Reshaping an antibody Fv against an ASCH domain protein

The surface covered by this antibody Fv, on an ASCH domain-containing protein from Actinomycetes, consisted mainly of two helical stretches and a glycine-rich loop, with hydrophobic side chains lying among arginines and glutamates. All structures and effects on binding here were computed from a model's assessment of the interface, not measured.

Target sequence: MPVAEFATPGPLRDRLVQLIRSGAKTGTSSLLGDYDAEGQPLPRLGECQALIDSTGRVVATLEITEVATMRLAEVPWEHVLAEGEGHRSVAQWREAHEEFWTAAPPEACAEVPGRDVDDDTLVVLERFRLLPDPVK

Starting Fv: VH: QVQLKESGPDLVQPSQTLSLTCTVSGFSLTRINVHWVRQPPGKGLEWVGTLDFKGGTTYNSALKSRLSISRDTSKNQVFLKLSSLETEDTAMYYCTRDASPYLGIEEFAYWGQGTSVTVSS VL: DIQMTQTTSSLSASLGDRVTFSCRASQDIGYLLNWYQQKPDGTVKLLIFYAEFLQSGVPSRFSGSGSGTDYSLTIANLEQEDFATYFCQQSKSERATFGSGTKLEIK

Modelled complex:
Amino acid sequence: MPVAEFATPGPLRDRLVQLIRSGAKTGTSSLLGDYDAEGQPLPRLGECQALIDSTGRVVATLEITEVATMRLAEVPWEHVLAEGEGHRSVAQWREAHEEFWTAAPPEACAEVPGRDVDDDTLVVLERFRLLPDPVK
Amino acid sequence: QVQLKESGPDLVQPSQTLSLTCTVSGFSLTRINVHWVRQPPGKGLEWVGTLDFKGGTTYNSALKSRLSISRDTSKNQVFLKLSSLETEDTAMYYCTRDASPYLGIEEFAYWGQGTSVTVSS
Amino acid sequence: DIQMTQTTSSLSASLGDRVTFSCRASQDIGYLLNWYQQKPDGTVKLLIFYAEFLQSGVPSRFSGSGSGTDYSLTIANLEQEDFATYFCQQSKSERATFGSGTKLEIK
């Protein structure tokens, strides 16, 4: 079962995991270029993924319910709402995600990584749902 | 090293306008939301309003008609103006900051020391 | 609006005790509950975010739990600095709301 990782381990992951477990977060966005750079296929509809916390422990199973690729400028409000991250407009969501996607690694010795994003940048939008816990 | 510090008058009269300043350090106002929260004597905390990282504002609906929040990013300052003061506006006023620039969820992760404001004739 | 209820206005305890604070939301808030400490001098700090996670710099004797509408803050092995007022706050809705607070007093 593929692993679902949200941010690096730490306080941001802890928040995103709790948003998912609460049911508030049912979507996520990533750069298509990151899939290409790593040679990884896009997630498939119906694929199950293991949600891991900051300790690497599996805390839930997610089922992918939608996958789409589109221009960053075309991301709809409905997807921003599904991301459940508290943004009040697509513009606010976009600014926060651009900041996240363009942040340099802490130990970078060279100029910021070349992930320029603009209106035409292709993003992968995913929707998912929590699967029931088998024992509760 | 994140710090927020409120300043302003400690005594104002009814019908006047309260002007408070929050001076911040250790972060940029262009990257994260700042909030005002108040506490009347002997009562609970009440969110007053939010200044987002783009300079947009959201206000508590009970105060919205009298409230203005603004900033000067070059001076690292956030401003609160509350007009037509009433004695019920007597409170400790705090400025606070979110935990993360990546989320829009209101969390009051870092707090100033607060400034006491009394509205009395 | 989501109302946050802390029915106990004050608790008394001794150094070394274990105490638990309760908070109830008027609707399901899905773990989006934070706990704050307010010292007698008025200073406030975040203790617990999203029901169970400690804010950086908070001692491990603090813990949080709960789900749905019911949440708790527990302090094990009370120390002098822990005698303060504790507030819960929900982050589920855009309009943040707080409980009325529970004051912890030395017995």

Numbering is sequential along each chain, not by an antibody scheme. Binder residues are labelled heavy or light, and all others belong to the target. The baseline means the best design up to that point.

The predicted affinity of heavy L103M + light G30V + light L32N was severely compromised. Heavy Leu103 in CDR-H3 had rested against Leu12, Arg15 and Glu85, whereas methionine met Leu19 and Glu85 in a shifted pose. In CDR-L1, light Asn32 lost the leucine's contact with Leu19, and light Val30 found no partner. Lost hydrophobic packing was a plausible cause.

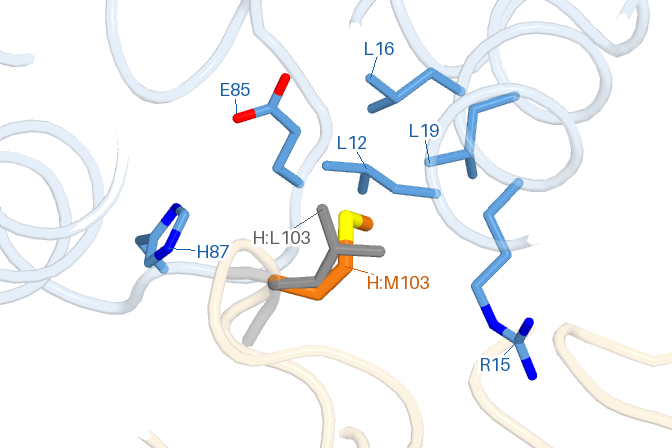
Heavy L103M near Leu12, Arg15, Leu19 and Glu85, with the old side chain gray, the new one orange and target residues blue. In every panel, a dashed line is a polar contact in that particular model; some don't hold up in repeat predictions, and the text doesn't count them.

On the next prediction, heavy R31Y + heavy Y102I + light E94L would make binding weaker. The salt bridges from heavy Arg31 to Glu99 and from light Glu94 to Arg88 disappeared, and heavy Ile102 no longer reached Glu99 as tyrosine had. Giving up the charge pairs may have contributed.

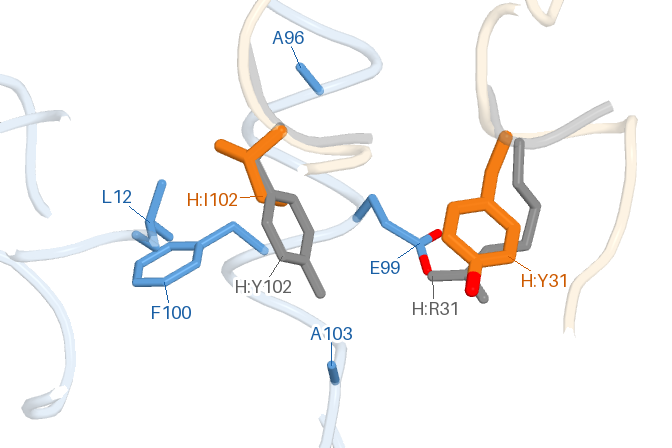
Heavy Y102I and heavy R31Y with target Leu12, Glu99 and Phe100.

Heavy Y102H + heavy E107Y + light G30H had far lower computed affinity than the baseline. Heavy Glu107 had formed a salt bridge with Arg15, while the neutral tyrosine hydrogen-bonded to Arg88 instead. Heavy His102 lacked the Glu99 contact, and light His30 made no lasting contact. The pose also moved, pulling light Tyr50 off Arg15.

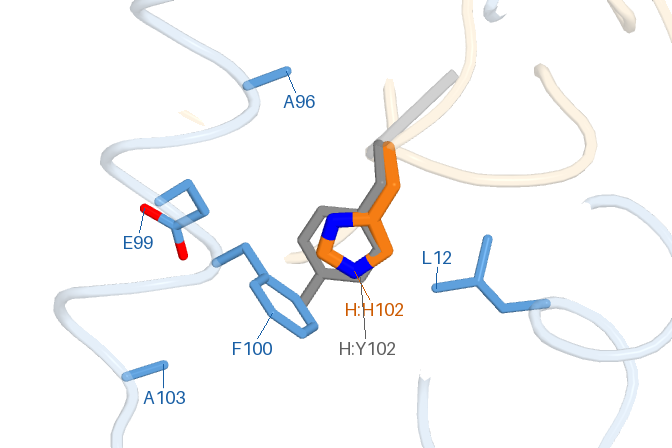
Heavy Y102H beside target Leu12, Glu99 and Phe100.

When light F53I was modeled, the complex was destabilized. This CDR-L2 ring had lain against Asp14 and Gln18, and isoleucine settled on Gln18, Leu19 and Ser22 as the binder shifted. Heavy Glu106 took over the Arg15 salt bridge from heavy Glu107, suggesting that the ring helped position the wider interface.

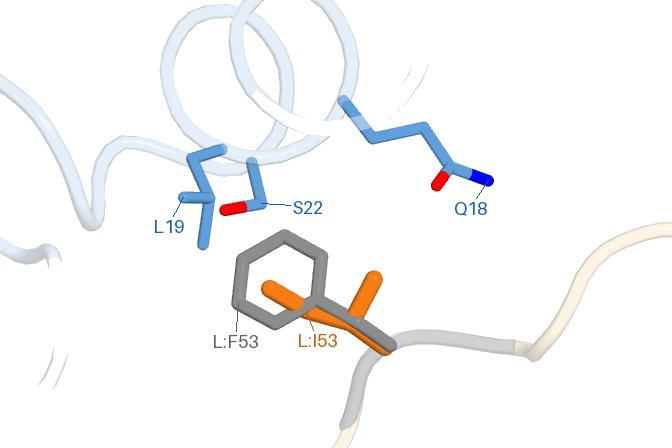
Light F53I near Gln18, Leu19 and Ser22, with the old binder laid onto the new pose.

If tested, heavy S100F + heavy Y102L + heavy I105F would be expected to come out ahead of the baseline. Heavy Ser100 had only grazed Leu12, but phenylalanine covered Pro11 and Arg15. Heavy Phe105 kept the contacts with Leu19 and Glu85 and added Arg15 and Gly86. Heavy Leu102 traded Leu12 for Ala96 and retained the backbone hydrogen bond to His87. The new rings probably filled the site better in the adjusted pose, and all three replacements were carried forward.

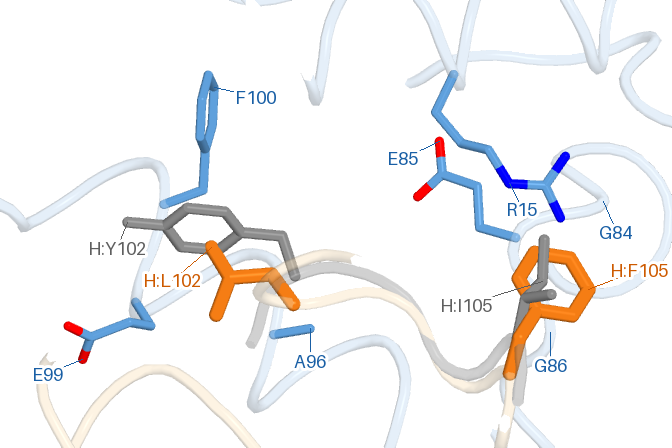
Heavy Y102L and heavy I105F among target Arg15, Glu85, Gly86, Ala96 and Phe100.

Predicted affinity for heavy E106G was improved. The glutamate had by now only brushed Arg88, and glycine made no stable contact. Elsewhere, heavy Lys54 gained a salt bridge to Glu95, light Leu32 reached Gly86 and light Phe53 reached Leu19, although heavy Phe105 left Arg15. Shedding a little-used charge, or freeing the backbone, may have let CDR-H3 settle. This became the baseline.

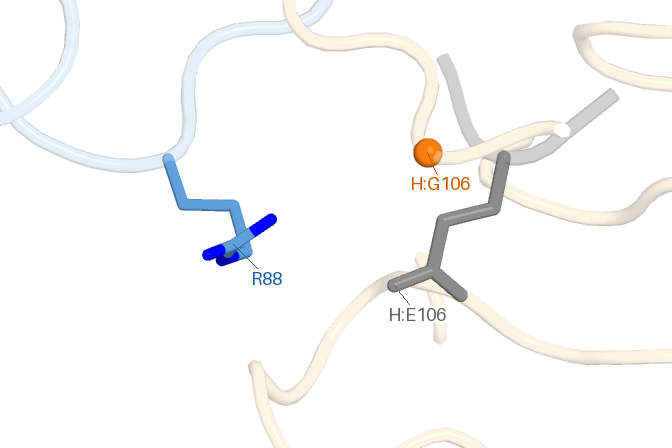
Heavy E106G next to Arg88.

By the model's estimate, heavy P101M + heavy G104E + light F53T would weaken binding. Heavy Met101 gained packing on target Ala96, Glu99 and Phe100, and heavy Glu104 added contacts with His87, Arg88 and Gln92. However, light Thr53 touched only Gln18, where the ring had also covered Leu19, Ser22 and Ala24. That loss, or strain from replacing a loop's proline and glycine, may have outweighed the gains.

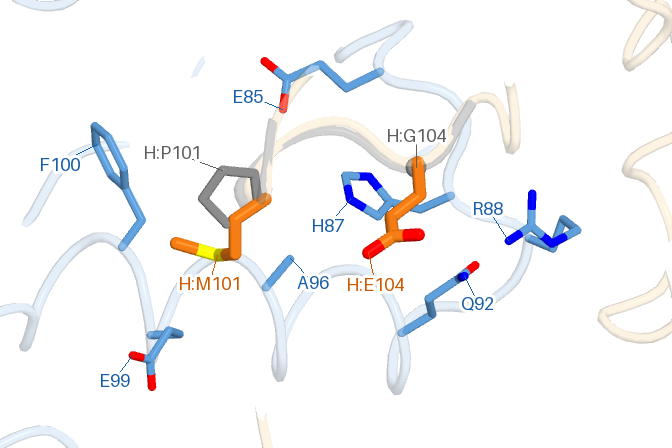
Heavy G104E and heavy P101M with Glu85, His87, Arg88, Ala96 and Glu99.

Heavy A99P + heavy F100Q + heavy L102G showed much lower predicted affinity than the baseline. Heavy Pro99 leaned on Arg15, but heavy Gln100 held only Leu12, giving up Pro11 and Arg15. Heavy Gly102 preserved the backbone bond to His87 while losing the leucine's packing on target His97 and Phe100, which probably left a hydrophobic patch uncovered.

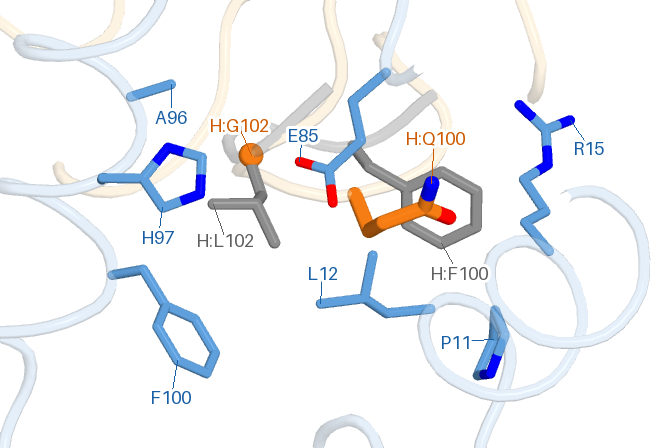
Heavy L102G and heavy F100Q near target Pro11, Leu12, Arg15, His97 and Phe100.

Modeling heavy F100T left the stability of the complex essentially unaffected. Threonine lost Arg15 but still touched Pro11 and Leu12, and heavy Leu102 picked up Leu12 as well. A ring therefore seemed dispensable here, though the baseline kept its phenylalanine.

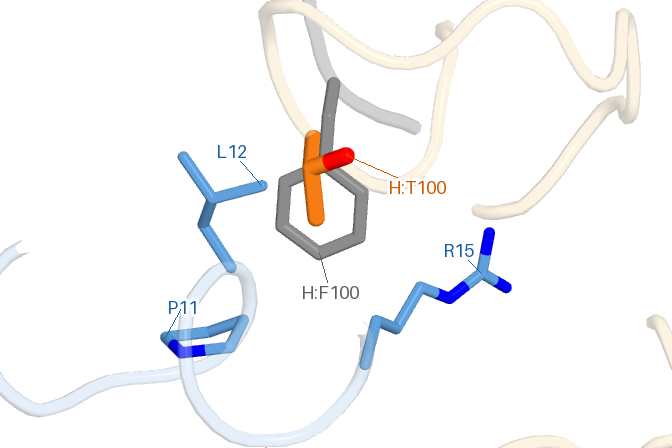
Heavy F100T against Pro11, Leu12 and Arg15.

In a test, heavy F100N + heavy L103D + light L32R would be expected to fall far behind the baseline. Heavy Asp103 formed a salt bridge with Arg15, and light Arg32 hydrogen-bonded to the backbone of Gly86 and His87. In exchange, heavy Leu103's packing on Leu12 and Arg15 vanished, and heavy Asn100 kept only Leu12. Burying polar groups means stripping away their water, a cost the new bonds may not have repaid.

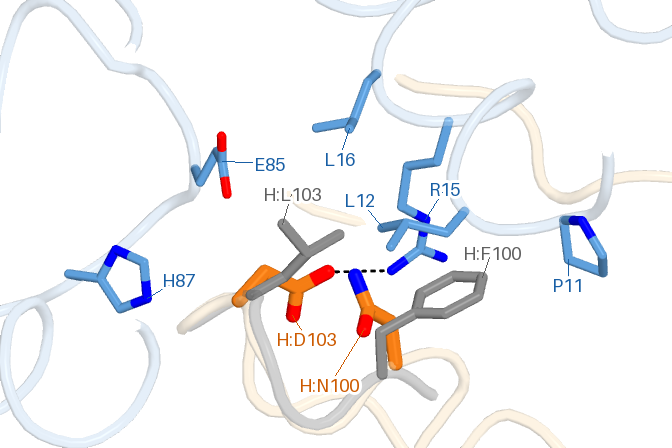
Heavy L103D and heavy F100N with Pro11, Leu12, Arg15 and Glu85.

Computed affinity for light L32W was about unaltered. Tryptophan lay on Gly86 and Arg88 as leucine had, and added a hydrogen bond to the Gly86 backbone. That bond perhaps only replaced one to water, and the leucine stayed.

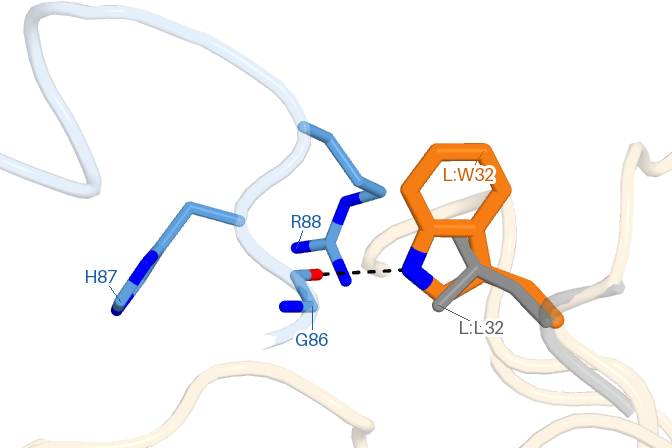
Light L32W beside Gly86, His87 and Arg88.

According to the prediction, heavy A99V would make binding far weaker. The alanine had made only glancing contact with Arg15, and with valine the binder could not be placed reliably, so no new contacts explained the result. A branched side chain might have crowded the base of CDR-H3.

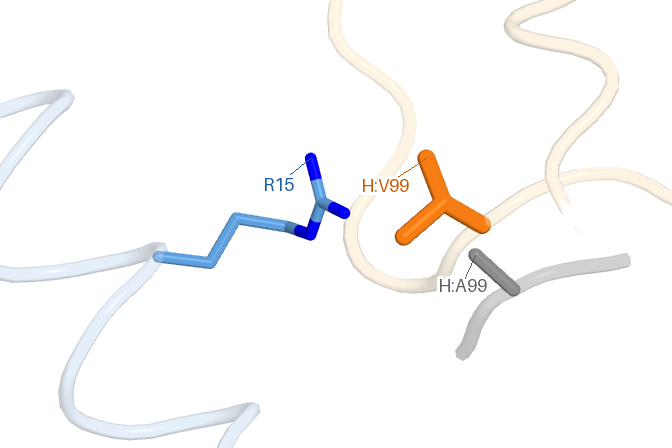
Heavy A99V near Arg15.

Heavy R31Y + heavy F53Y + heavy F100H gave lower modeled affinity than the baseline. Heavy Tyr31 reached Pro105 and Pro106, and heavy His100 exchanged Pro11 and Arg15 for a hydrogen bond to target Glu107. In CDR-H2, heavy Tyr53 hydrogen-bonded to Glu99 but left Glu95, and the heavy Lys54 salt bridge moved the same way. The new contacts apparently did not make up for the old.

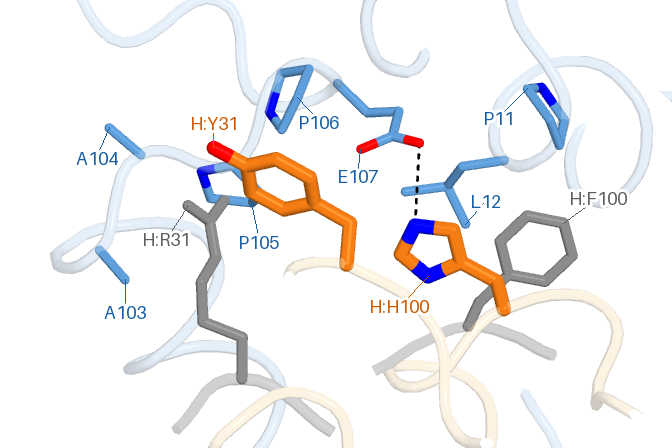
Heavy F100H and heavy R31Y with target Pro11, Leu12, Pro105, Pro106 and Glu107.

When heavy F105I was modeled, the complex was greatly destabilized. This return to the starting residue kept Leu19 and made a backbone hydrogen bond with Glu85, but lost the ring's packing on Glu85 and Gly86. As a lone replacement, it suggested that a broad aromatic face suited this loop, where glycine leaves the backbone accessible.

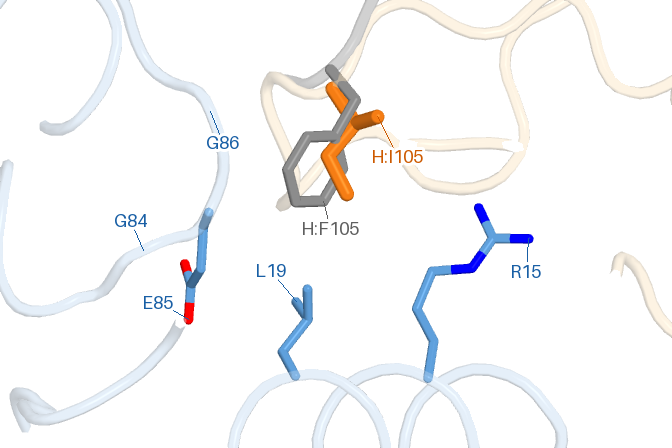
Heavy F105I among Leu19, Glu85 and Gly86.

If tested, light F49M + light L54N + light S93M would be expected to trail the baseline by a wide margin. Light Phe49, a framework residue, had rested on Arg15, whereas methionine merely skimmed Pro11. Light Asn54 and light Met93 lost faint contacts with Gln18 and Arg88, respectively. The pose shifted and heavy Leu102 left target His97 and Phe100, so the damage seemed to spread across both chains.

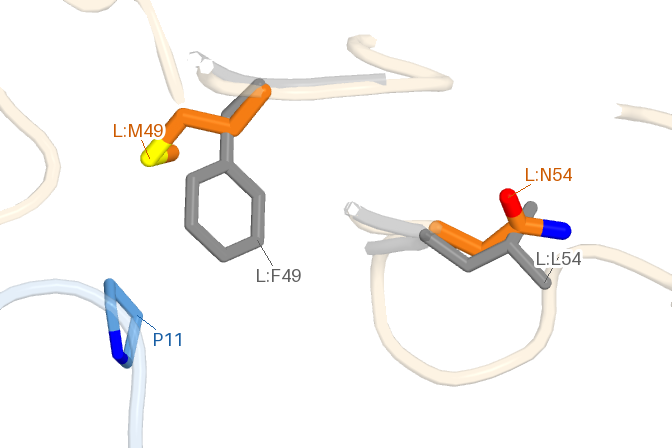
Light F49M and light L54N near Pro11, with the old binder laid onto the new pose.

The best design was heavy S100F + heavy Y102L + heavy I105F + heavy E106G, predicted to bind far better than the start.

Final Fv: VH: QVQLKESGPDLVQPSQTLSLTCTVSGFSLTRINVHWVRQPPGKGLEWVGTLDFKGGTTYNSALKSRLSISRDTSKNQVFLKLSSLETEDTAMYYCTRDAFPLLGFGEFAYWGQGTSVTVSS VL: DIQMTQTTSSLSASLGDRVTFSCRASQDIGYLLNWYQQKPDGTVKLLIFYAEFLQSGVPSRFSGSGSGTDYSLTIANLEQEDFATYFCQQSKSERATFGSGTKLEIK

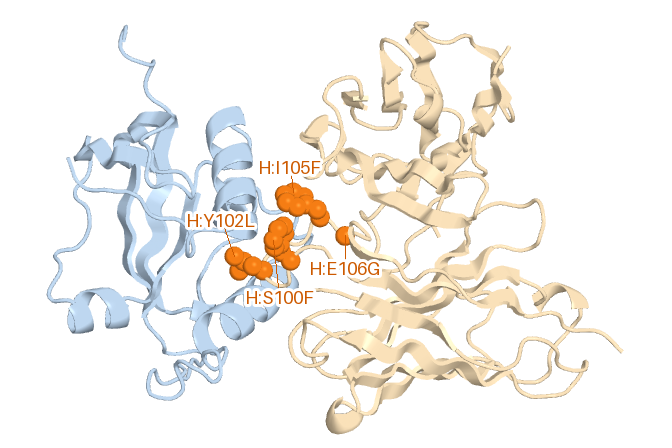
The whole final complex, with the target pale blue, the binder pale orange and side chains that differ from the start as orange spheres.

Overall, the predictions favored a largely hydrophobic CDR-H3. The clearest preferences were an aromatic ring at heavy 105 over Leu19, Glu85 and Gly86, glycine over glutamate at heavy 106, a small alanine at heavy 99, and phenylalanine at light 53 beside Gln18 and Leu19. Heavy 100 accepted phenylalanine or threonine against Pro11 and Leu12, and light 32 accepted leucine or tryptophan.

Less certainly, because the replacements came in groups, the models favored leucines at heavy 102 and 103, with heavy Glu107 and light Phe49 engaging Arg15 and heavy Phe53 on Glu95. Backbone hydrogen bonds to Glu85, His87 and Arg88 and the heavy Lys54 salt bridge supported this arrangement. The predictions argued against enlarging heavy 99, removing the rings at heavy 105 or light 53, and trading hydrophobic packing for extra polar contacts.